A binder to this site has to cover exposed nonpolar side chains on a helix and a neighbouring proline-bearing stretch, while accommodating the charges, amides and backbone polar groups around them. The target is a putative Se/S carrier protein-like domain-containing protein from Sporomusaceae. All structures and effects on binding described here are computed, not measured.

Target sequence: MTAGVKSSGTEHYDWLISFASVHQAIKAEKILVQAGIKVTAMPTPREIDISCGQCLLIAAGDEAAAFKLFAAGQVRWAKLYRRTLAQGPGGPVKIYERVSENTQL

Starting minibinder, 76 residues: SDFFKSNKEMIEAYRNLFERWILMGEFFGSFEDYKAMVRKQVDAVIANFPLSEEDKREIERVYREVAEEYKRRYLQ

The predicted pose of the binder on its target:
Amino acid sequence: MTAGVKSSGTEHYDWLISFASVHQAIKAEKILVQAGIKVTAMPTPREIDISCGQCLLIAAGDEAAAFKLFAAGQVRWAKLYRRTLAQGPGGPVKIYERVSENTQL
Amino acid sequence: SDFFKSNKEMIEAYRNLFERWILMGEFFGSFEDYKAMVRKQVDAVIANFPLSEEDKREIERVYREVAEEYKRRYLQ
Repeated sequence: MTAGVKSSGTEHYDWLISFASVHQAIKAEKILVQAGIKVTAMPTPREIDISCGQCLLIAAGDEAAAFKLFAAGQVRWAKLYRRTLAQGPGGPVKIYERVSENTQL
Repeated sequence: SDFFKSNKEMIEAYRNLFERWILMGEFFGSFEDYKAMVRKQVDAVIANFPLSEEDKREIERVYREVAEEYKRRYLQ
């Protein structure tokens, strides 16, 4: 993994990964599935980027293996977000903290 | 590279993606937003990959079919 990752690690969390294009997200998902890494695909959350795209969600602890596979497969990932559940006025909400950005695009 | 073995495999991957987006349709906010995003991706595939006329017809059919499925799901 070529970008730094900062994590507080104090709550349950997972990782949301964005990509240079939907094509790259499809490629990334296939690579992760073939390697046996649990992945959830979803449209890019609007609070992150109003230019709709495709993101992948992976569990905490899987990031090292995932990014090693992305490097080997030349996947053009874009940003890495830590996703946590926080308590808002109307109940739980998802909070996205950008912890890394791929500068080699 | 062997990312997709054929245009048919690629088009099927995009169909599967668009269908999964239907299950998250409220995320897009509206039917028009869903259509615009799918249209954008179909146009990108046509522009960036060498498709036969049959393949172009197929991905255009995919666009129409997923748009109708979105309507059916959310119009009941």

In the starting model, binder residues F3, F4, Y14, L17, Q41 and F49 cover V22, H23, I26 and K27 of the target helix, and binder R20 forms a salt bridge with target E29. Binder W21, M24, F27 and F28 gather around target P43, while binder M37 rests against target C52. Mutations always refer to the binder.

W21->Q is predicted to be severely damaging relative to the starting design. In the binder's first helix, W21 lies against target P43 and hydrogen bonds to target Q54. Glutamine can still form hydrogen bonds, yet the mutant cannot be placed reliably, which suggests that the broad indole surface matters.

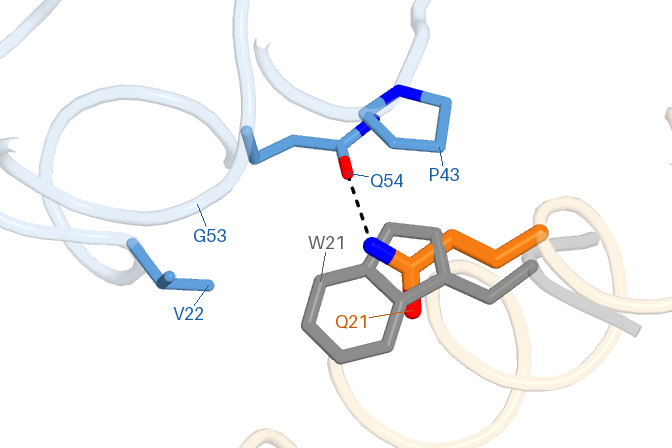
W21->Q near target V22, P43 and Q54, with the old side chain gray, the new one orange and target residues blue. Throughout, dashed lines are the polar contacts of just the one model drawn; only those that persist from model to model count as bonds in the text.

F3->V + E9->Q + Y14->L + R20->Q gives much lower predicted affinity. Binder F3 normally covers target K27, Y14 covers target V22 and I26, and R20 pairs with target E29, whereas E9 has no lasting partner. No dependable complex emerges. Losing two rings and a salt bridge is a plausible cause, though their shares cannot be separated.

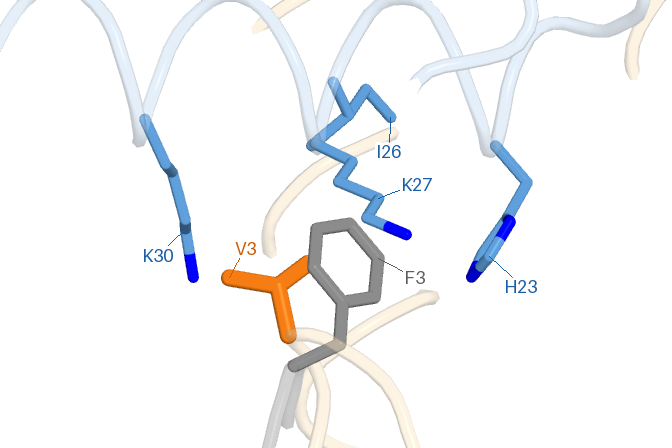
F3->V beside target H23, I26, K27 and K30.

The mutant F3->D + L17->W + M24->V + M37->N is expected to be a far weaker binder. The original side chains touch target K27, I26 and Q54, M42 and P43, and C52, respectively. Their replacements alter size or polarity right across the interface, and with the binding mode now uncertain, none can be singled out.

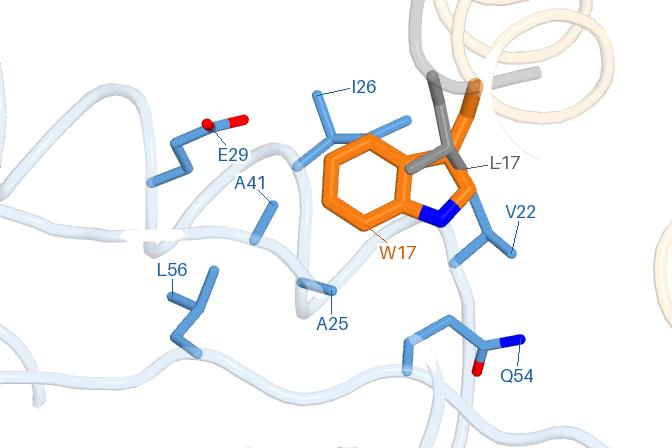
L17->W among target V22, I26, E29, A41 and Q54.

With E9->D + F49->K, predicted binding is weaker. Binder position 9 has no persistent contact in either form. The loop residue F49 leans on target H23, which lysine only grazes, and the backbone hydrogen bond from binder F27 to target R46 also disappears. A flexible cation probably covers histidine less well than a flat ring does.

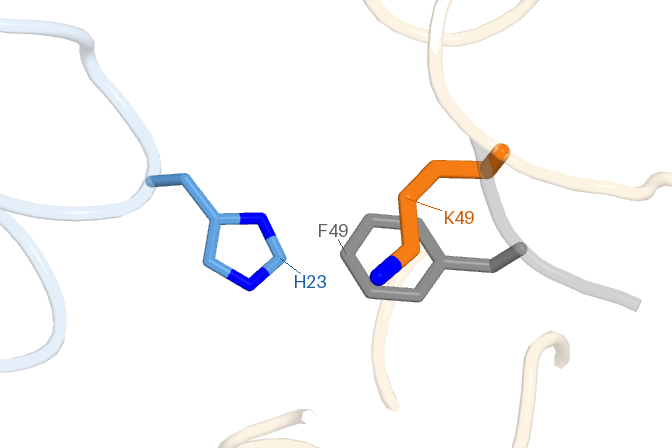
F49->K next to target H23.

L17->Q + F28->P is predicted to be highly damaging. Binder L17 fits against target I26 and Q54, and F28 against target P43, but the mutant has no trustworthy placement. Glutamine makes a nonpolar contact polar, while proline removes an aromatic face and constrains the loop. Either could be responsible.

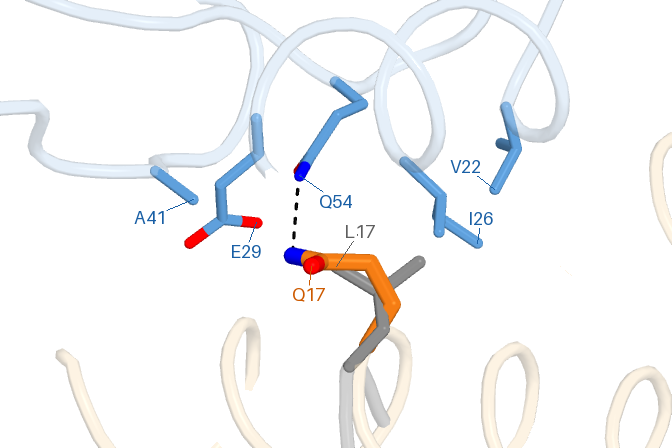
L17->Q with target V22, I26, E29, A41 and Q54.

L17->Y alone lowers predicted affinity sharply. The leucine's contacts with target I26 and Q54 give way to an unresolved binding mode. Tyrosine may be too bulky or too polar for this spot on the first helix. A preference for a compact aliphatic residue would also fit the mutants containing tryptophan or glutamine here.

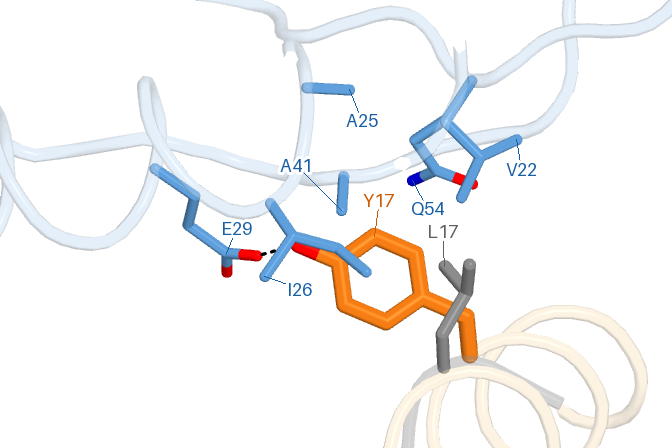
L17->Y surrounded by target V22, A25, I26, E29 and Q54.

For F3->Y + Y14->A, predicted binding is much weaker. Binder position 3, originally against target K27, keeps a ring, while position 14 loses the ring that covers target V22 and I26. That truncation is the likelier cause on chemical grounds, but there is no reliable complex to confirm it.

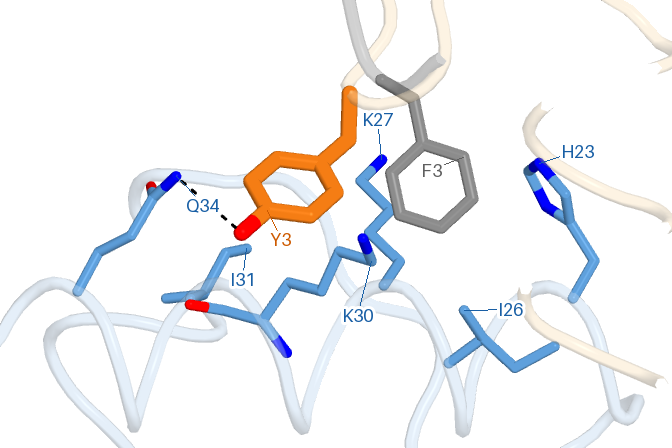
F3->Y near target I26, K27, K30 and I31.

F4->L is predicted to be very damaging by itself. F4 reaches from the binder's N-terminal loop to target H23 and I26, and the leucine version finds no well-defined position on the target. Hydrophobicity alone therefore seems insufficient, and the ring's size or flatness probably counts.

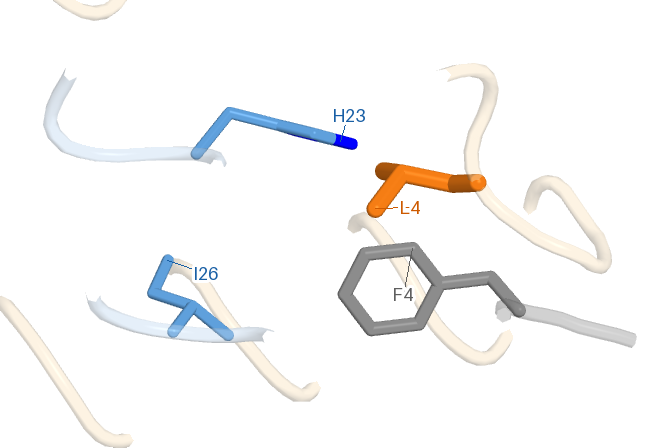
F4->L overlaid on the earlier design's pose, beside target H23 and I26.

F4->L + F28->V likewise yields far lower predicted affinity. It removes rings from both patches, one at target H23 and I26 and the other at target P43, leaving the docking uncertain. Because F4->L already causes a large loss, this says little about valine at position 28.

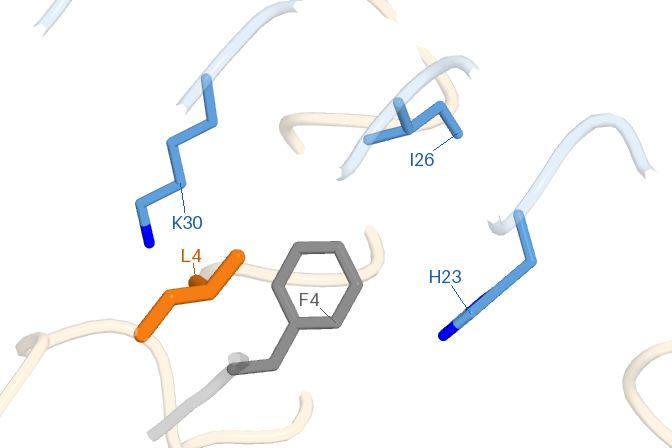
F4->L superimposed on the earlier design's pose, with target H23, I26 and K30.

E26->W + F49->A is expected to make a much weaker binder. Binder E26 is a loop residue with no regular target partner, whereas F49 covers target H23. The mutant's placement is unreliable. Loss of the F49 ring would fit the earlier lysine result, although the added tryptophan could also disturb its own loop.

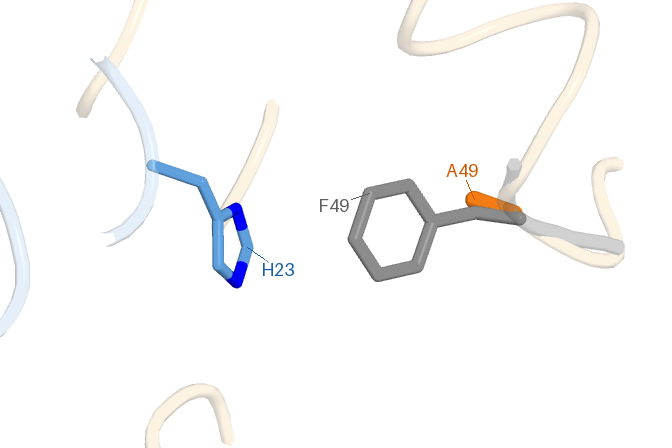
F49->A laid over the earlier design's pose, near target H23.

G29->A is predicted to be advantageous. This binder loop position only brushes target R46 before and after, so the contacts do not explain the gain. Alanine restricts the backbone more than glycine and might steady the loop carrying F27 and F28. The mutant becomes the best design so far, and A29 is carried forward.

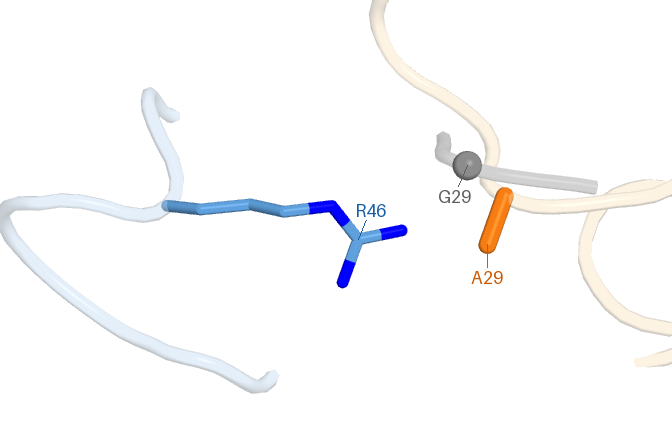
G29->A beside target R46.

Adding M37->R + A67->L makes predicted binding stronger again. In the binder's second helix, position 37 exchanges packing against target C52 for a hydrogen bond to the backbone of target T44. Position 67, in the third helix, has no stable target contact either way, and binder Y14 loses a packing contact that it makes with target H23 in the preceding model. Arginine's reach and donor groups suit a backbone carbonyl, but leucine could also help within the binder. Both mutations are retained.

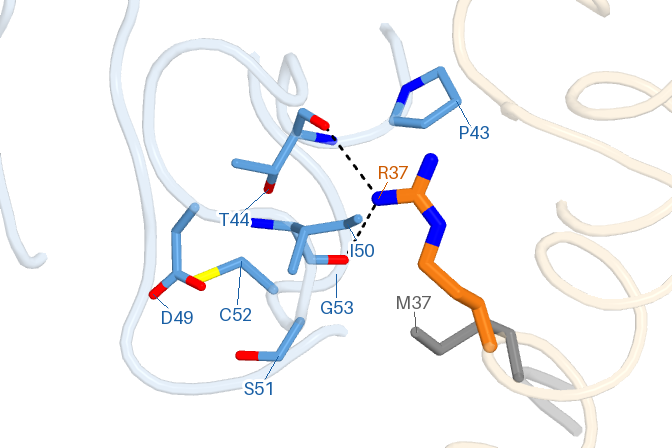
M37->R near target P43, T44, S51, C52 and G53.

Against this best design so far, F3->D + M24->G has much lower predicted affinity. Binder F3 here lies along target K27 and K30. Aspartate keeps contact with K27, adds a salt bridge to it and hydrogen bonds to K30 through its own backbone. Glycine, however, gives up the contacts of M24 with target M42 and P43. Binder F27 also leaves target P45, while binder K40 gains contact with target C52. The new polar bonds apparently cannot offset the lost packing or a looser loop.

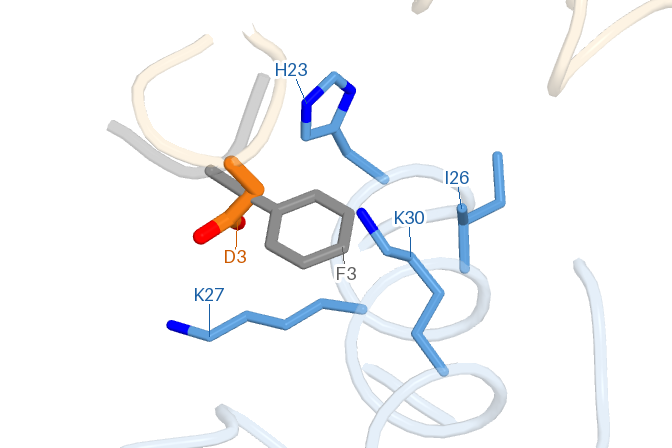
F3->D with target H23, I26, K27 and K30.

M24->Y + F28->E + A29->G + R37->E is predicted to be strongly damaging. Binder Y24 fails to hold target M42 and P43. E28 trades target P43 for packing and a hydrogen bond at R46, the latter to its backbone, but sits near the like charge of target E47. E37 loses the bond to target T44 and scarcely reaches G53, while G29 still just skims target R46. Binder E26 now meets P43, yet F27 parts from M42 and P45. Disrupted packing and charge repulsion probably both contribute.

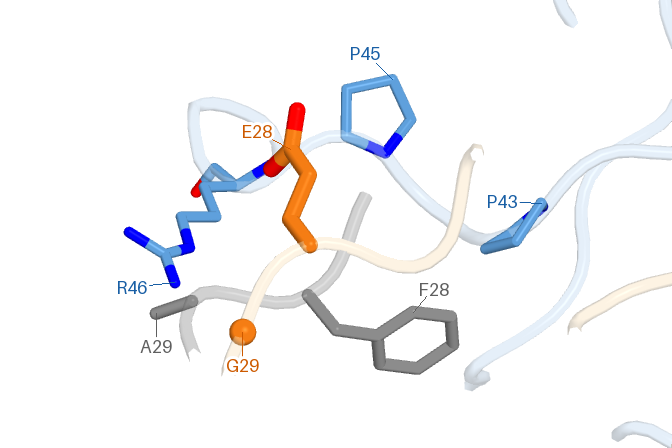
F28->E and A29->G near target P43, P45 and R46.

With D2->Q + Y14->I + R20->E + F27->L, predicted binding is far weaker. Binder D2 has no consistent contact, but in the best design so far Y14 covers target V22 and I26 and bonds to the H23 backbone, R20 pairs with target E29, and F27 spans target M42, P43 and P45. No credible arrangement is found for the mutant. Charge reversal opposite E29 and the loss of both rings are all reasonable suspects.

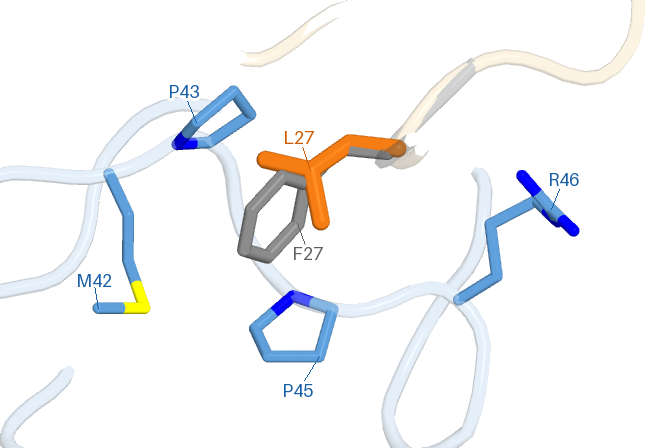
F27->L placed on the earlier design's pose, with target M42, P43, P45 and R46.

S1->Q is predicted to be tolerated, with essentially no change. The binder's first residue goes from a glancing contact with target H23 to a hydrogen bond made through its own backbone. Such a bond at a mobile chain end may gain little over bonding to water. The mutation is not kept.

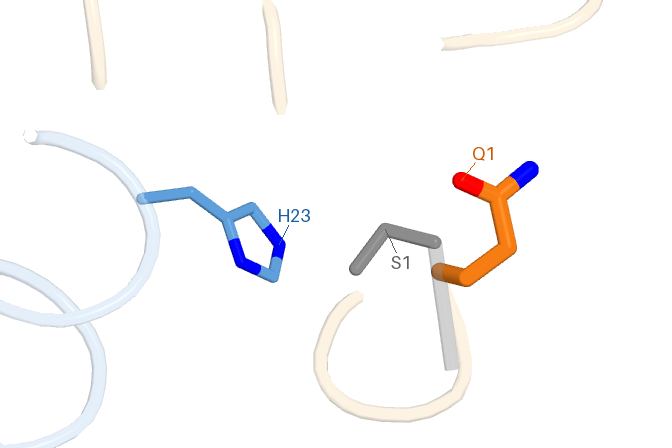
S1->Q next to target H23.

S1->N + M24->Q + F27->Y + Y70->W gives higher predicted affinity. Binder N1 both contacts and hydrogen bonds to target H23. Q24 gives up target M42 but stays on P43 and bonds to the backbone of target A41. Y27 still covers target M42, P43 and P45, though without the backbone bond to R46. Position 70 has no steady partner on the target in either form, and binder L17 loses contact with target I26. Glutamine may suit position 24 because it combines methionine-like length with a polar tip, but no mutation is isolated here. All four are kept.

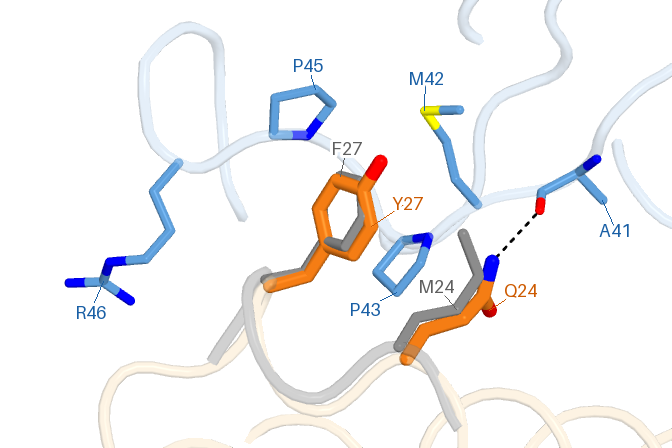
F27->Y and M24->Q beside target A41, M42, P43, P45 and R46.

The best design overall carries S1->N + M24->Q + F27->Y + G29->A + M37->R + A67->L + Y70->W. It is expected to be a much stronger binder than the start, and its interface is modelled with confidence.

Final sequence: NDFFKSNKEMIEAYRNLFERWILQGEYFASFEDYKARVRKQVDAVIANFPLSEEDKREIERVYREVLEEWKRRYLQ

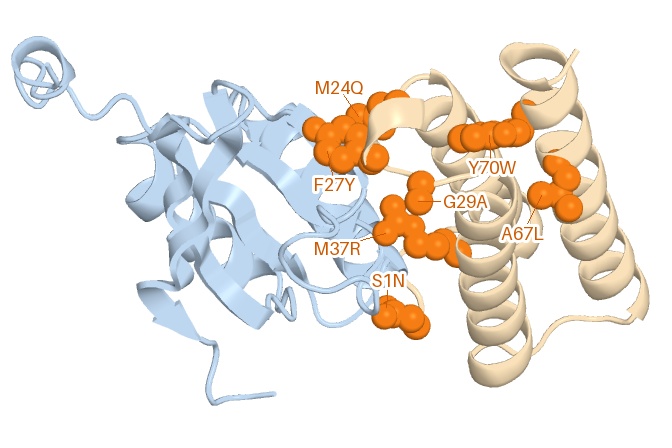
The whole final complex, with the target pale blue, the binder pale orange and side chains that differ from the start as orange spheres.

The predictions favor a binder that covers both patches with aromatic side chains. At the target helix and nearby Q54, single mutations support phenylalanine at binder position 4 and a compact leucine at 17. Evidence for the rings of F3, Y14 and F49, and for a positive R20 opposite target E29, comes only from combined mutants. Around target P43, the models favor tryptophan at 21 and, less directly, rings at 27 and 28 and a long, unbranched side chain at 24.

Around this core, alanine is favored over glycine at 29, and side chains at 1, 24 and 37 that hydrogen bond to target H23 and the A41 and T44 backbone accompany stronger predicted binding. The predictions argue against shrinking the interface aromatics, putting bulky or polar residues at 17, losing contact with P43 at 24, and placing acidic side chains near target E29 or E47.